# Fitting a nanobody to a cupin surface

The binder covers a patch of neighbouring strands and adjoining loops on a cupin domain-containing protein from Eubacteriales. The patch mixes aromatic and aliphatic side chains with polar groups and exposed backbone.

Target sequence: MKSAKYYIENLDMAPHVEGGYYKESVVSKDLFRDNKNLFTSIYFLLETGEVSNFHRLKSDEMWYYHDGQPLTIYMITPDGELITKQLGLDVENGEFPQVLVPKGYIFEFQ

Starting nanobody: QVQLQESGGGLEQPGGSLRLSCATSGVTFDFAYRGWYRQAPGKQRELVATFVGGGSPYYADFVEGRFTISRDNAKNTVYLQMNGLRPEDTAVYYCHAQELHRGGDENPRYWGQGTQVTVSS

In silico complex, binder last:
């Protein structure tokens, strides 16, 4: 397991205004209606004890685990249902290496 | 056995205030969520406010800054301060908790029996 410093330095990650560090990875060159990219992708890193702010999504987001401790993703559906998913590698114990956060959900992670 | 007990409901006038309390007993686990839902007659139950994980509160849009959720960890109690009450706030208010279960697909959920809040002109 690599340290946070390892990724920050080797991927040239920048601090994110909402906490943690990020690096733009891919921006699709193909365009969608209203001159939008089909998709974008970033690397994102949270250090221990950091908590995101709540976000309401305008598009689906797929979260992929890469390294470190498992991440808990808290979601609130448009109907007010409370969902928790754990992003990590311990599949037999209820962690998922990828988690979809659908458009319209509000979410936070730690 | 985990139990959630609400109190503080009642009858109020528009613009009035109520403070709901939810005492919790029998708990030895961490919460994913801890807060309040409400259900008006003939309507679906809806989230009002909740703590998420260890800290941050979330409020439904209809709260519009009128309600504040708080907690006293020493008493294992969560509060909902309701100000600026409106007739549409009339509902049964339920305390809700969801356990943060590390090894499972389902986090156990716990509900109180509810306390009636009525706002009439």
């Amino acid at each position: 397991m690599k340290s946070a410093k390892y990724y920050i330095e080797n991927l040239d990650m920048a601090p994110h205004v909402e906490g943690g560090y990020y690096k733009e990875s891919v921006v699709s060159k193909d365009l969608f209606r209203d001159n939008k990219n089909l998709f974008t992708s970033i690397y994102f890193l949270l250090e221990t004890g950091e908590v995101s702010n709540f976000h309401r999504l305008k598009s689906d987001e797929m979260w992929y685990y890469h390294d470190g401790q498992p991440l808990t993703i808290y979601m609130i559906t448009p109907d007010g249902e409370l969902i928790t998913k754990q992003l990590g590698l311990d599949v037999e114990n209820g962690e998922f290496p990828q988690v979809l956060v659908p458009k319209g959900y509000i979410f936070e992670f730690q | 056995q985990v139990q959630l007990q609400e109190s503080g409901g009642g009858l109020e006038q528009p613009g009035g205030s109520l403070r709901l309390s939810c005492a919790t007993s029998g708990v030895t686990f961490d919460f994913a969520y801890r807060g309040w839902y409400r259900q008006a007659p003939g309507k679906q139950r809806e989230l009002v406010a909740t703590f998420v994980g260890g800290g941050s509160p979330y409020y439904a849009d209809f709260v519009e800054g009128r309600f504040t959720i708080s907690r006293d960890n020493a008493k294992n109690t969560v509060y909902l301060q309701m100000n600026g009450l409106r007739p549409e706030d009339t509902a049964v208010y339920y305390c809700h908790a969801q356990e943060l279960h590390r090894g499972g697909d389902e986090n156990p959920r716990y509900w109180g029996q509810g306390t009636q809040v009525t706002v009439s002109s």

Every structure and verdict here is computed, and none rests on a measured affinity. Residues are numbered sequentially along each chain, without an antibody numbering scheme. Each round edits the reference, meaning the best design so far, and is judged against it. Edited positions always belong to the binder.

## CDR1 and the central strands

Round 1. Do Y33→R in CDR1 and Y58→F in CDR2 bring stronger predicted binding than the starting design?

Result: No, predicted binding weakens greatly. Binder Y33 lies against target Y74, L82 and I83 and hydrogen-bonds to the backbone of M75 and I83, while binder Y58 rests on target F54, I76 and I106. The variant cannot be placed reliably. A charged arginine probably suits such greasy neighbours poorly.

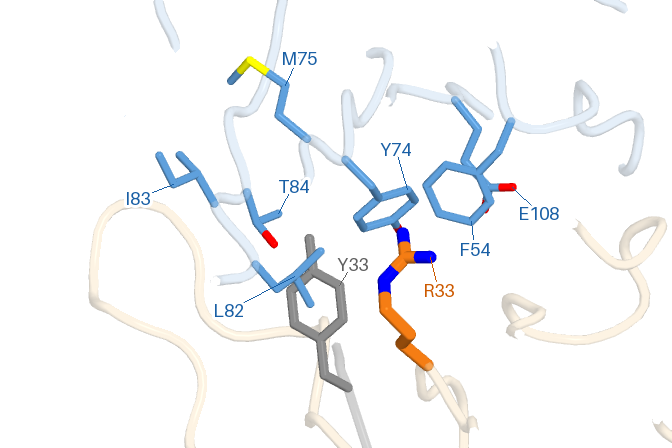
Y33→R near target Y74, L82 and I83, with the old side chain gray, the new one orange and target residues blue. Throughout, dashed lines are the polar contacts of just the one model drawn; the text follows the consensus of the predictions, so the two can differ.

Round 2. I need a binder at least as good as the reference. Does Y33→L with P57→D in CDR2 clear that bar?

Result: No, it is predicted to fall far short. Again no dependable binding position emerges. Binder P57 only grazes target F54, so the lost ring at 33 is the likelier cause: leucine is hydrophobic, but has no broad, flat face.

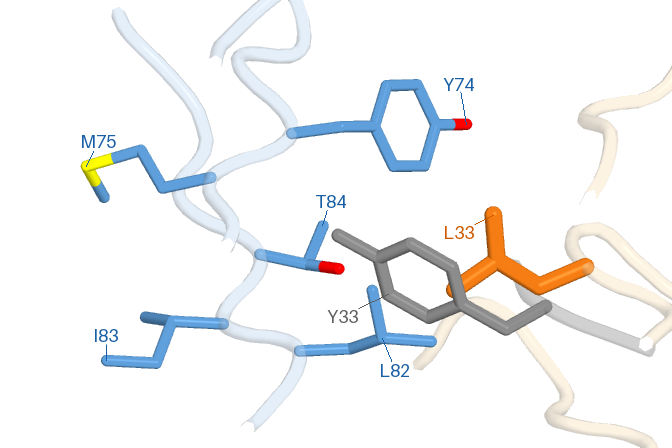
Y33→L near target Y74, M75, L82 and I83.

Round 3. Is Y33→F with Y58→F better, worse or a tie?

Result: Better, by prediction, and it becomes the reference. Binder F33 gives up the hydrogen bonds but keeps target Y74, L82 and I83 and adds T84. Binder F58 keeps the tyrosine's partners. Round 1 also carries Y58→F, so its gap to this variant comes from position 33, where the ring seems to matter and the hydroxyl seems dispensable.

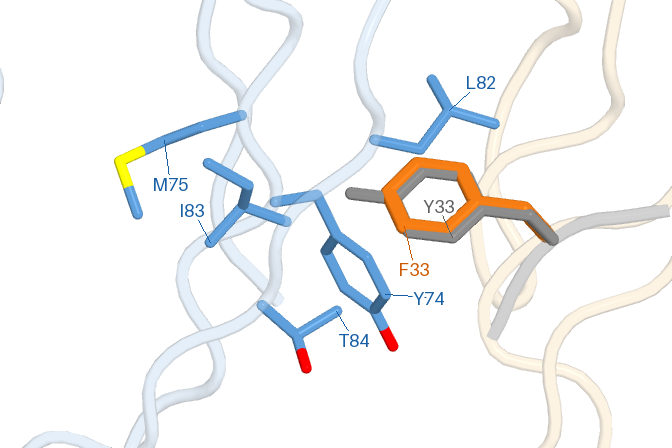
Y33→F near target Y74, L82, I83 and T84.

Round 4. Does F33→M, together with G103→Y in CDR3, strengthen predicted binding?

Result: No, it weakens sharply. Binder G103 only skims target N93 and G94 in the reference, and the variant has no trustworthy placement. Flexible methionine may be a poor substitute for a rigid ring, though the bulky new tyrosine could also contribute.

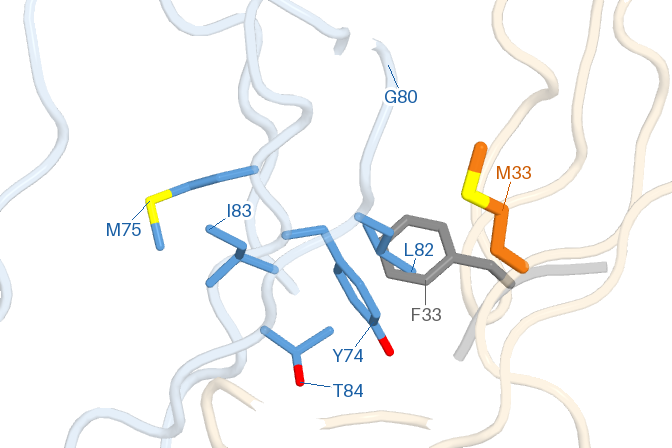
F33→M near target Y74, L82, I83 and T84.

## CDR2 and the edge of the patch

Round 5. Does V52→H with G54→Y, both in CDR2, at least equal the reference?

Result: No, the prediction falls short. Binder H52 keeps valine's contacts with target F54 and Y74 and adds a hydrogen bond to E108. However, both edited positions lose backbone hydrogen bonds to target Q110, and binder Y54 finds no lasting partner. Despite some gains elsewhere, binder F33 leaves target I83, and framework Y37 and L47 stop pressing on target L82, suggesting a less snug centre.

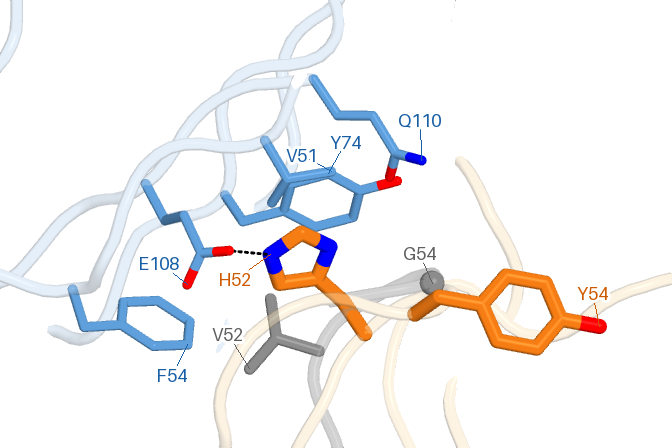
V52→H and G54→Y near target F54, Y74, E108 and Q110.

Round 6. Which label fits G53→V in CDR2 with R102→L in CDR3: better, worse or tie?

Result: Worse, as modelled. Both positions go from glancing to closer contact: the backbone of binder V53 hydrogen-bonds to target Q110, and binder L102 leans on target Q86. Yet the same central contacts with target I83 and L82 vanish as in round 5, which may outweigh these peripheral gains.

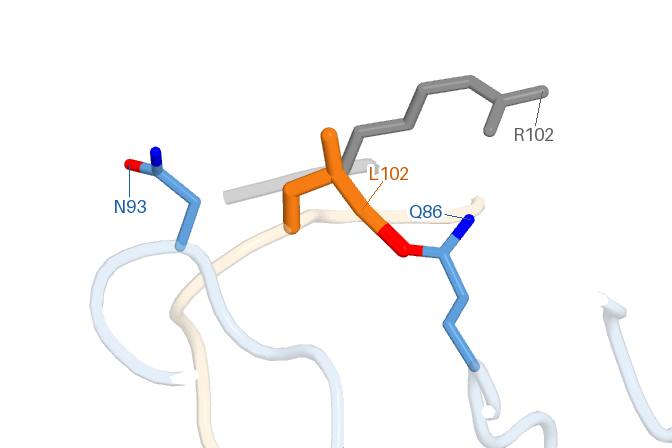
R102→L near target Q86 and N93.

Round 7. Is stronger binding expected from P57→I with E99→G in CDR3?

Result: No; predicted binding roughly matches the reference, which stays. Position 57 still only brushes target F54, and 99 has no persistent contact either way. Binder S56 gains a hydrogen bond to target E108, perhaps offsetting the loss of binder V52's bond to target Q110 and framework D61's salt bridge to target R56.

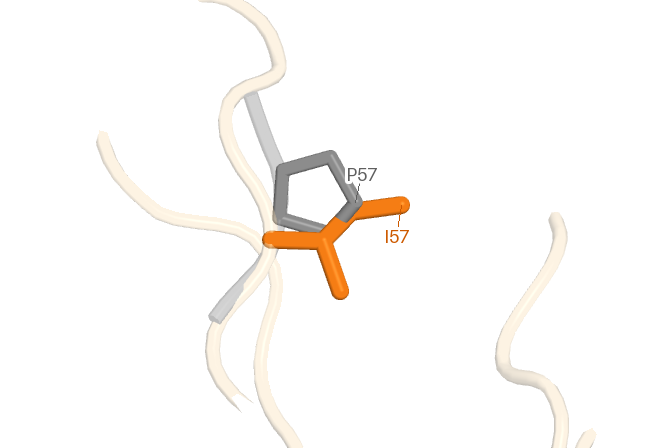
P57→I, with no target residue close enough to draw.

Round 8. Can a variant with G55→T and S56→T in CDR2 keep up with the reference?

Result: Yes, it is predicted to be about level, though it is not carried forward. Binder T56 turns a light touch into packing against target F54 and a hydrogen bond to E108, while binder T55 stays marginal. The backbones of binder V52 and G54 lose target Q110, and binder L47 loses target I76, so the changes may cancel.

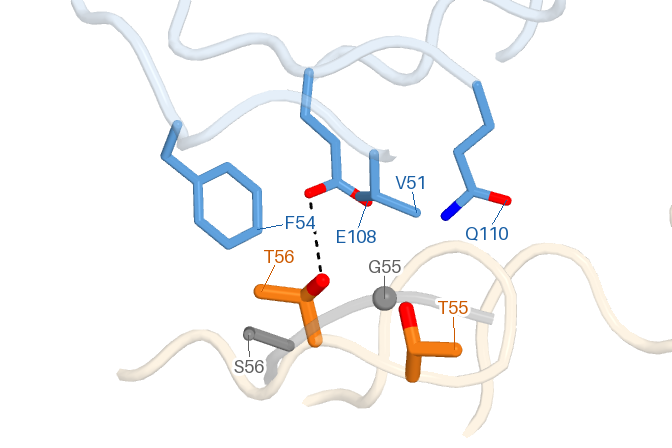
G55→T and S56→T near target V51, F54, E108 and Q110.

Round 9. Better, worse or tie for G54→R with R109→K in CDR3?

Result: Better in the prediction, making this the new reference. Binder R54 keeps the backbone bond to target Q110 and reaches target G49, lying against it and hydrogen-bonding to its backbone. Binder K109 loses arginine's bond to the backbone of target L82, and binder L47 loses target I76. The long hydrogen-bond donor at 54 is the plausible source of the gain, though it is not tested alone.

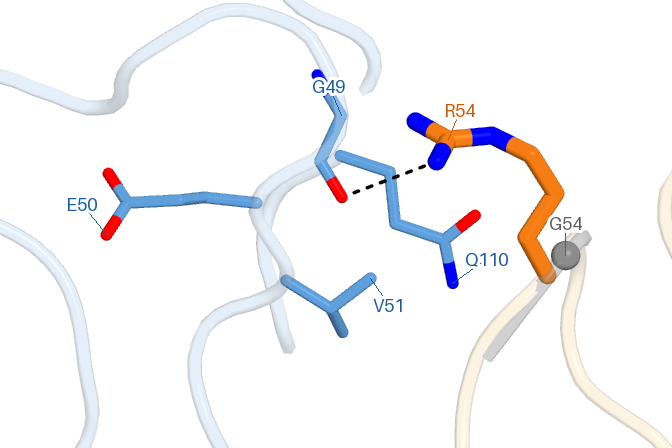
G54→R near target G49, E50, V51 and Q110.

Round 10. Do G55→A and S56→G tighten predicted binding?

Result: Yes, stronger binding is predicted, and both edits join the reference. Binder A55 settles against target E108, which glycine only grazes, while position 56 remains at the fringe of target F54. A methyl group may fill a small gap, and the new glycine may help the loop turn.

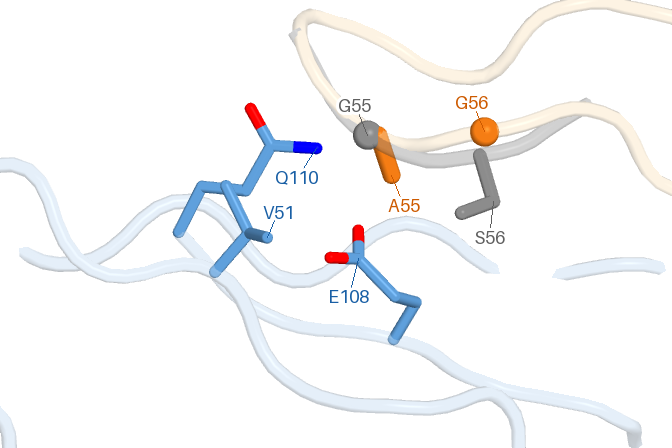
G55→A and S56→G near target V51, E108 and Q110.

Round 11. I want nothing weaker than the reference. Does R54→T with P57→W qualify?

Result: No, it is expected to bind less well. Binder T54 keeps the backbone bond to target Q110 but seems too short to reach G49 and V51, which the arginine now touches. Binder W57 offers only glancing contact for its size. Despite new contacts with target I76 and L82, binder A55 loses target E108 and binder D61 loses its salt bridge.

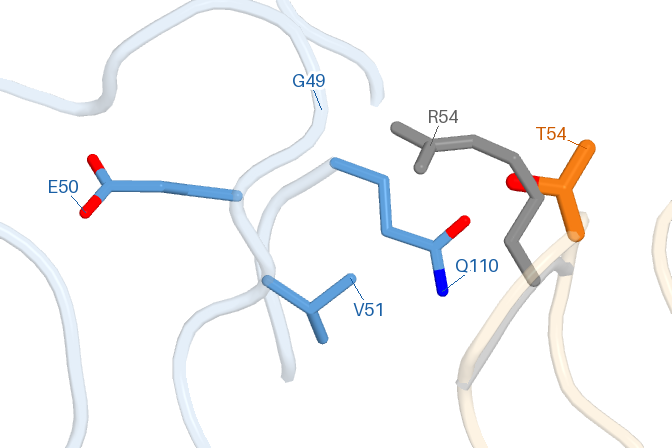
R54→T near target G49, E50, V51 and Q110.

Round 12. How does T50→Y in CDR2 with R54→D rate: better, worse or tie?

Result: Far worse, by prediction. The nanobody adopts a different pose. Binder T50 sits against target L82, whereas Y50 only skims target P78 and I106, and binder D54 retains none of arginine's contacts. The tyrosine may be too large for its place, and aspartate may be repelled by nearby target E50.

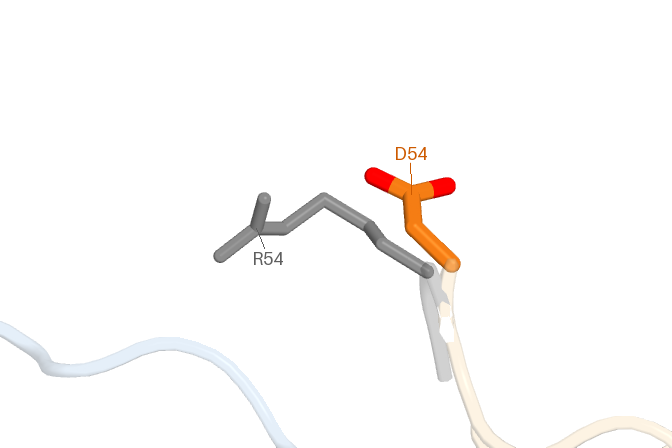
R54→D, with the old binder laid onto the new pose and no target residue close enough to draw.

Round 13. Does F58→Q with G104→L in CDR3 improve predicted binding?

Result: No, it drops steeply. Binder Q58 still meets target F54 and I76 but loses I106, and binder A55 moves from target E108 to F54. Position 104 stays at the margin of target N93 and G94. A polar amide probably covers this hydrophobic cluster less well than a ring.

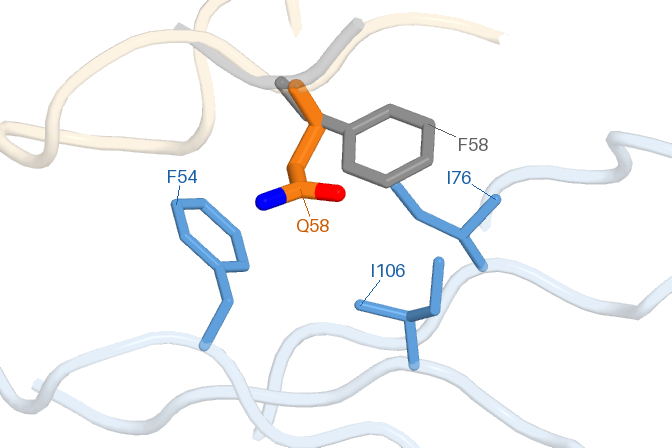
F58→Q near target F54, I76 and I106.

Round 14. Is R54→T with G56→I at least a match for the reference?

Result: No, it is predicted to be weaker. Binder T54 adds a side-chain hydrogen bond to target Q110, I56 rests on target F54, and binder R102 gains a salt bridge to target E95. But as in round 11, position 54 loses target G49 and V51 and binder A55 loses target E108, suggesting that these contacts are worth more.

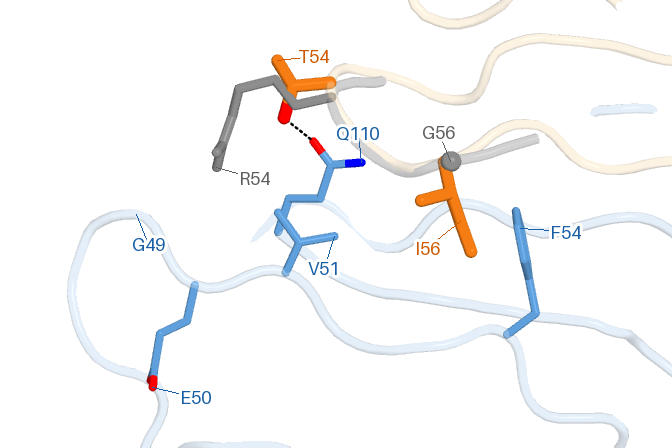
R54→T and G56→I near target G49, V51, F54 and Q110.

Round 15. Would you tag A55→H with G103→Q as better, worse or a tie?

Result: Worse, as computed. Binder H55 keeps target E108, hydrogen-bonds to it and adds V51, while position 103 still only brushes target N93. The contacts do not explain the decline.

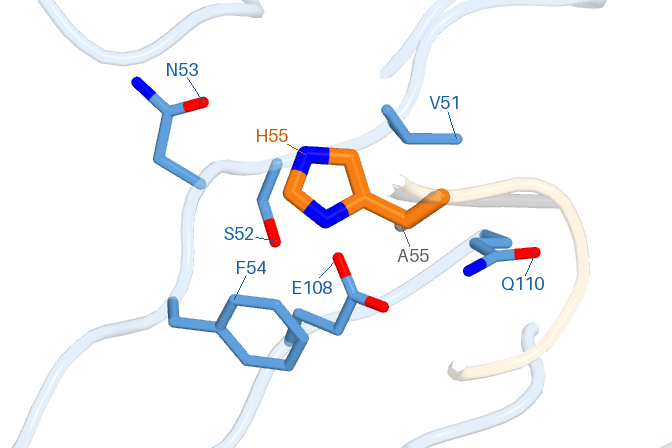
A55→H near target V51, F54, E108 and Q110.

## CDR1, CDR3 and the strand around target L82

Round 16. Do A32→L in CDR1 and H101→Y in CDR3 yield stronger predicted binding?

Result: No, it becomes much weaker. Binder L32 presses on target Y74 and T84, which alanine only grazes, and Y101 loses histidine's faint contact with target Q86. Binder L47 trades target L82 for I76, and binder A55 loses target E108. Extra bulk beside binder F33 may disturb the fit.

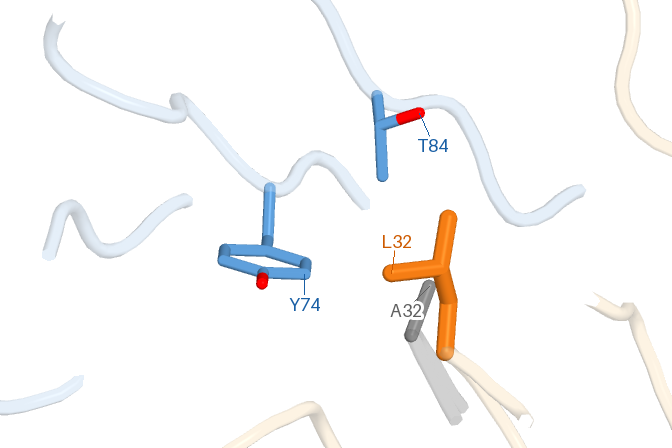
A32→L near target Y74 and T84.

Round 17. Does H96→I with Q98→W, both in CDR3, meet the standard of the reference?

Result: No, the prediction misses it widely. Binder Q98 hydrogen-bonds to the backbone of target L82; W98 instead bonds to that of G80 and lies against I76, G80 and L82. Position 96 remains marginal. The pose shifts, and although new contacts form, binder F33 loses target I83 and T84 and binder Y37 loses target L82. The large indole probably displaces the nanobody.

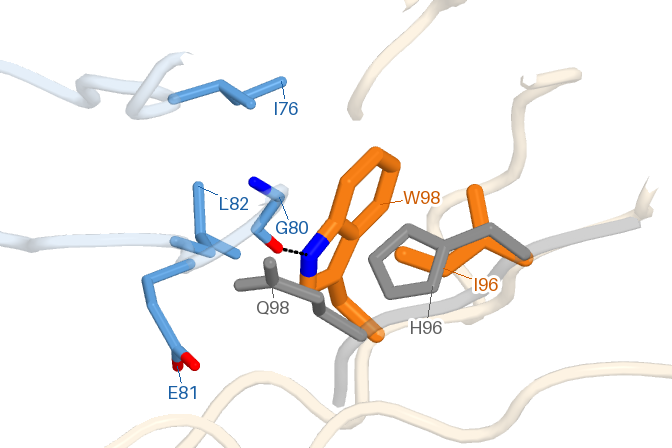
Q98→W and H96→I near target I76, G80 and L82, with the old binder laid onto the new pose.

Round 18. Is F33→L with G56→K better, worse or tied?

Result: Far worse, as predicted. No reliable placement is found to replace binder F33's fit against target Y74, L82, I83 and T84. Position 56 has only a light touch on target F54 to lose, so, as in round 2, suspicion falls on the missing ring.

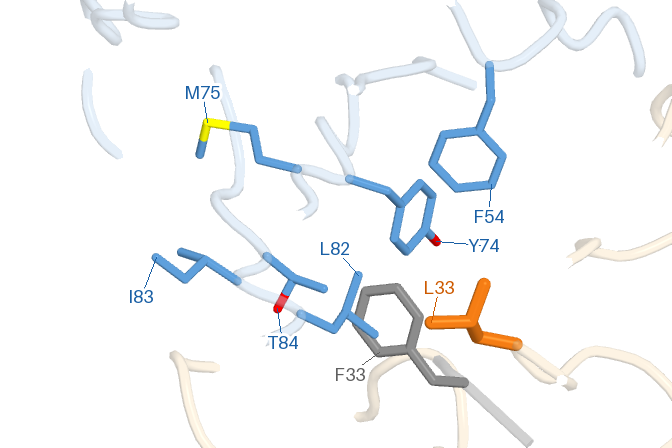
F33→L near target Y74, L82, I83 and T84.

## What this target wants from a binder

The best design is the reference from round 10, carrying Y33→F, G54→R, G55→A, S56→G, Y58→F and R109→K. It is predicted to bind far better than the start, with moderate confidence in the modelled interface.

Final nanobody: QVQLQESGGGLEQPGGSLRLSCATSGVTFDFAFRGWYRQAPGKQRELVATFVGRAGPFYADFVEGRFTISRDNAKNTVYLQMNGLRPEDTAVYYCHAQELHRGGDENPKYWGQGTQVTVSS

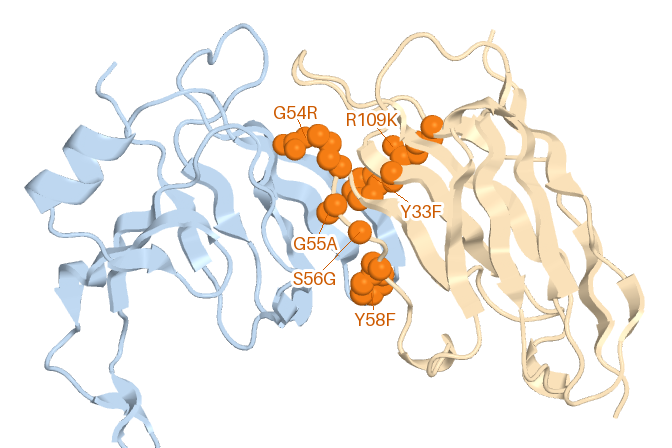
The whole final complex, with the target pale blue, the binder pale orange and side chains that differ from the start as orange spheres.

The predictions favor two aromatic anchors: binder F33 against target Y74, L82, I83 and T84, and binder F58 against target F54, I76 and I106. Between them, binder Y37, L47 and a compact T50 surround target L82, while Y37 and Q98 hydrogen-bond to the backbone of target G80 and L82, respectively.

At the edge, they favor a long donor such as arginine at binder 54 to reach target G49, a small alanine at 55 against target E108, and glycine at 56. Binder V52 and R54 hold target Q110 through their backbones. Binder D61 pairs with target R56, and binder R102 and N107 add hydrogen bonds around target T72, T84 and Q86.

They disfavor variants lacking a ring at 33 or 58, replacing arginine at 54 with a short or acidic residue, or adding bulk at 32, 50 or 98. Because edits come in pairs, these individual preferences are mostly inferences. Above all, the predictions suggest avoiding new contacts that come at the cost of the fit around target L82 and I83.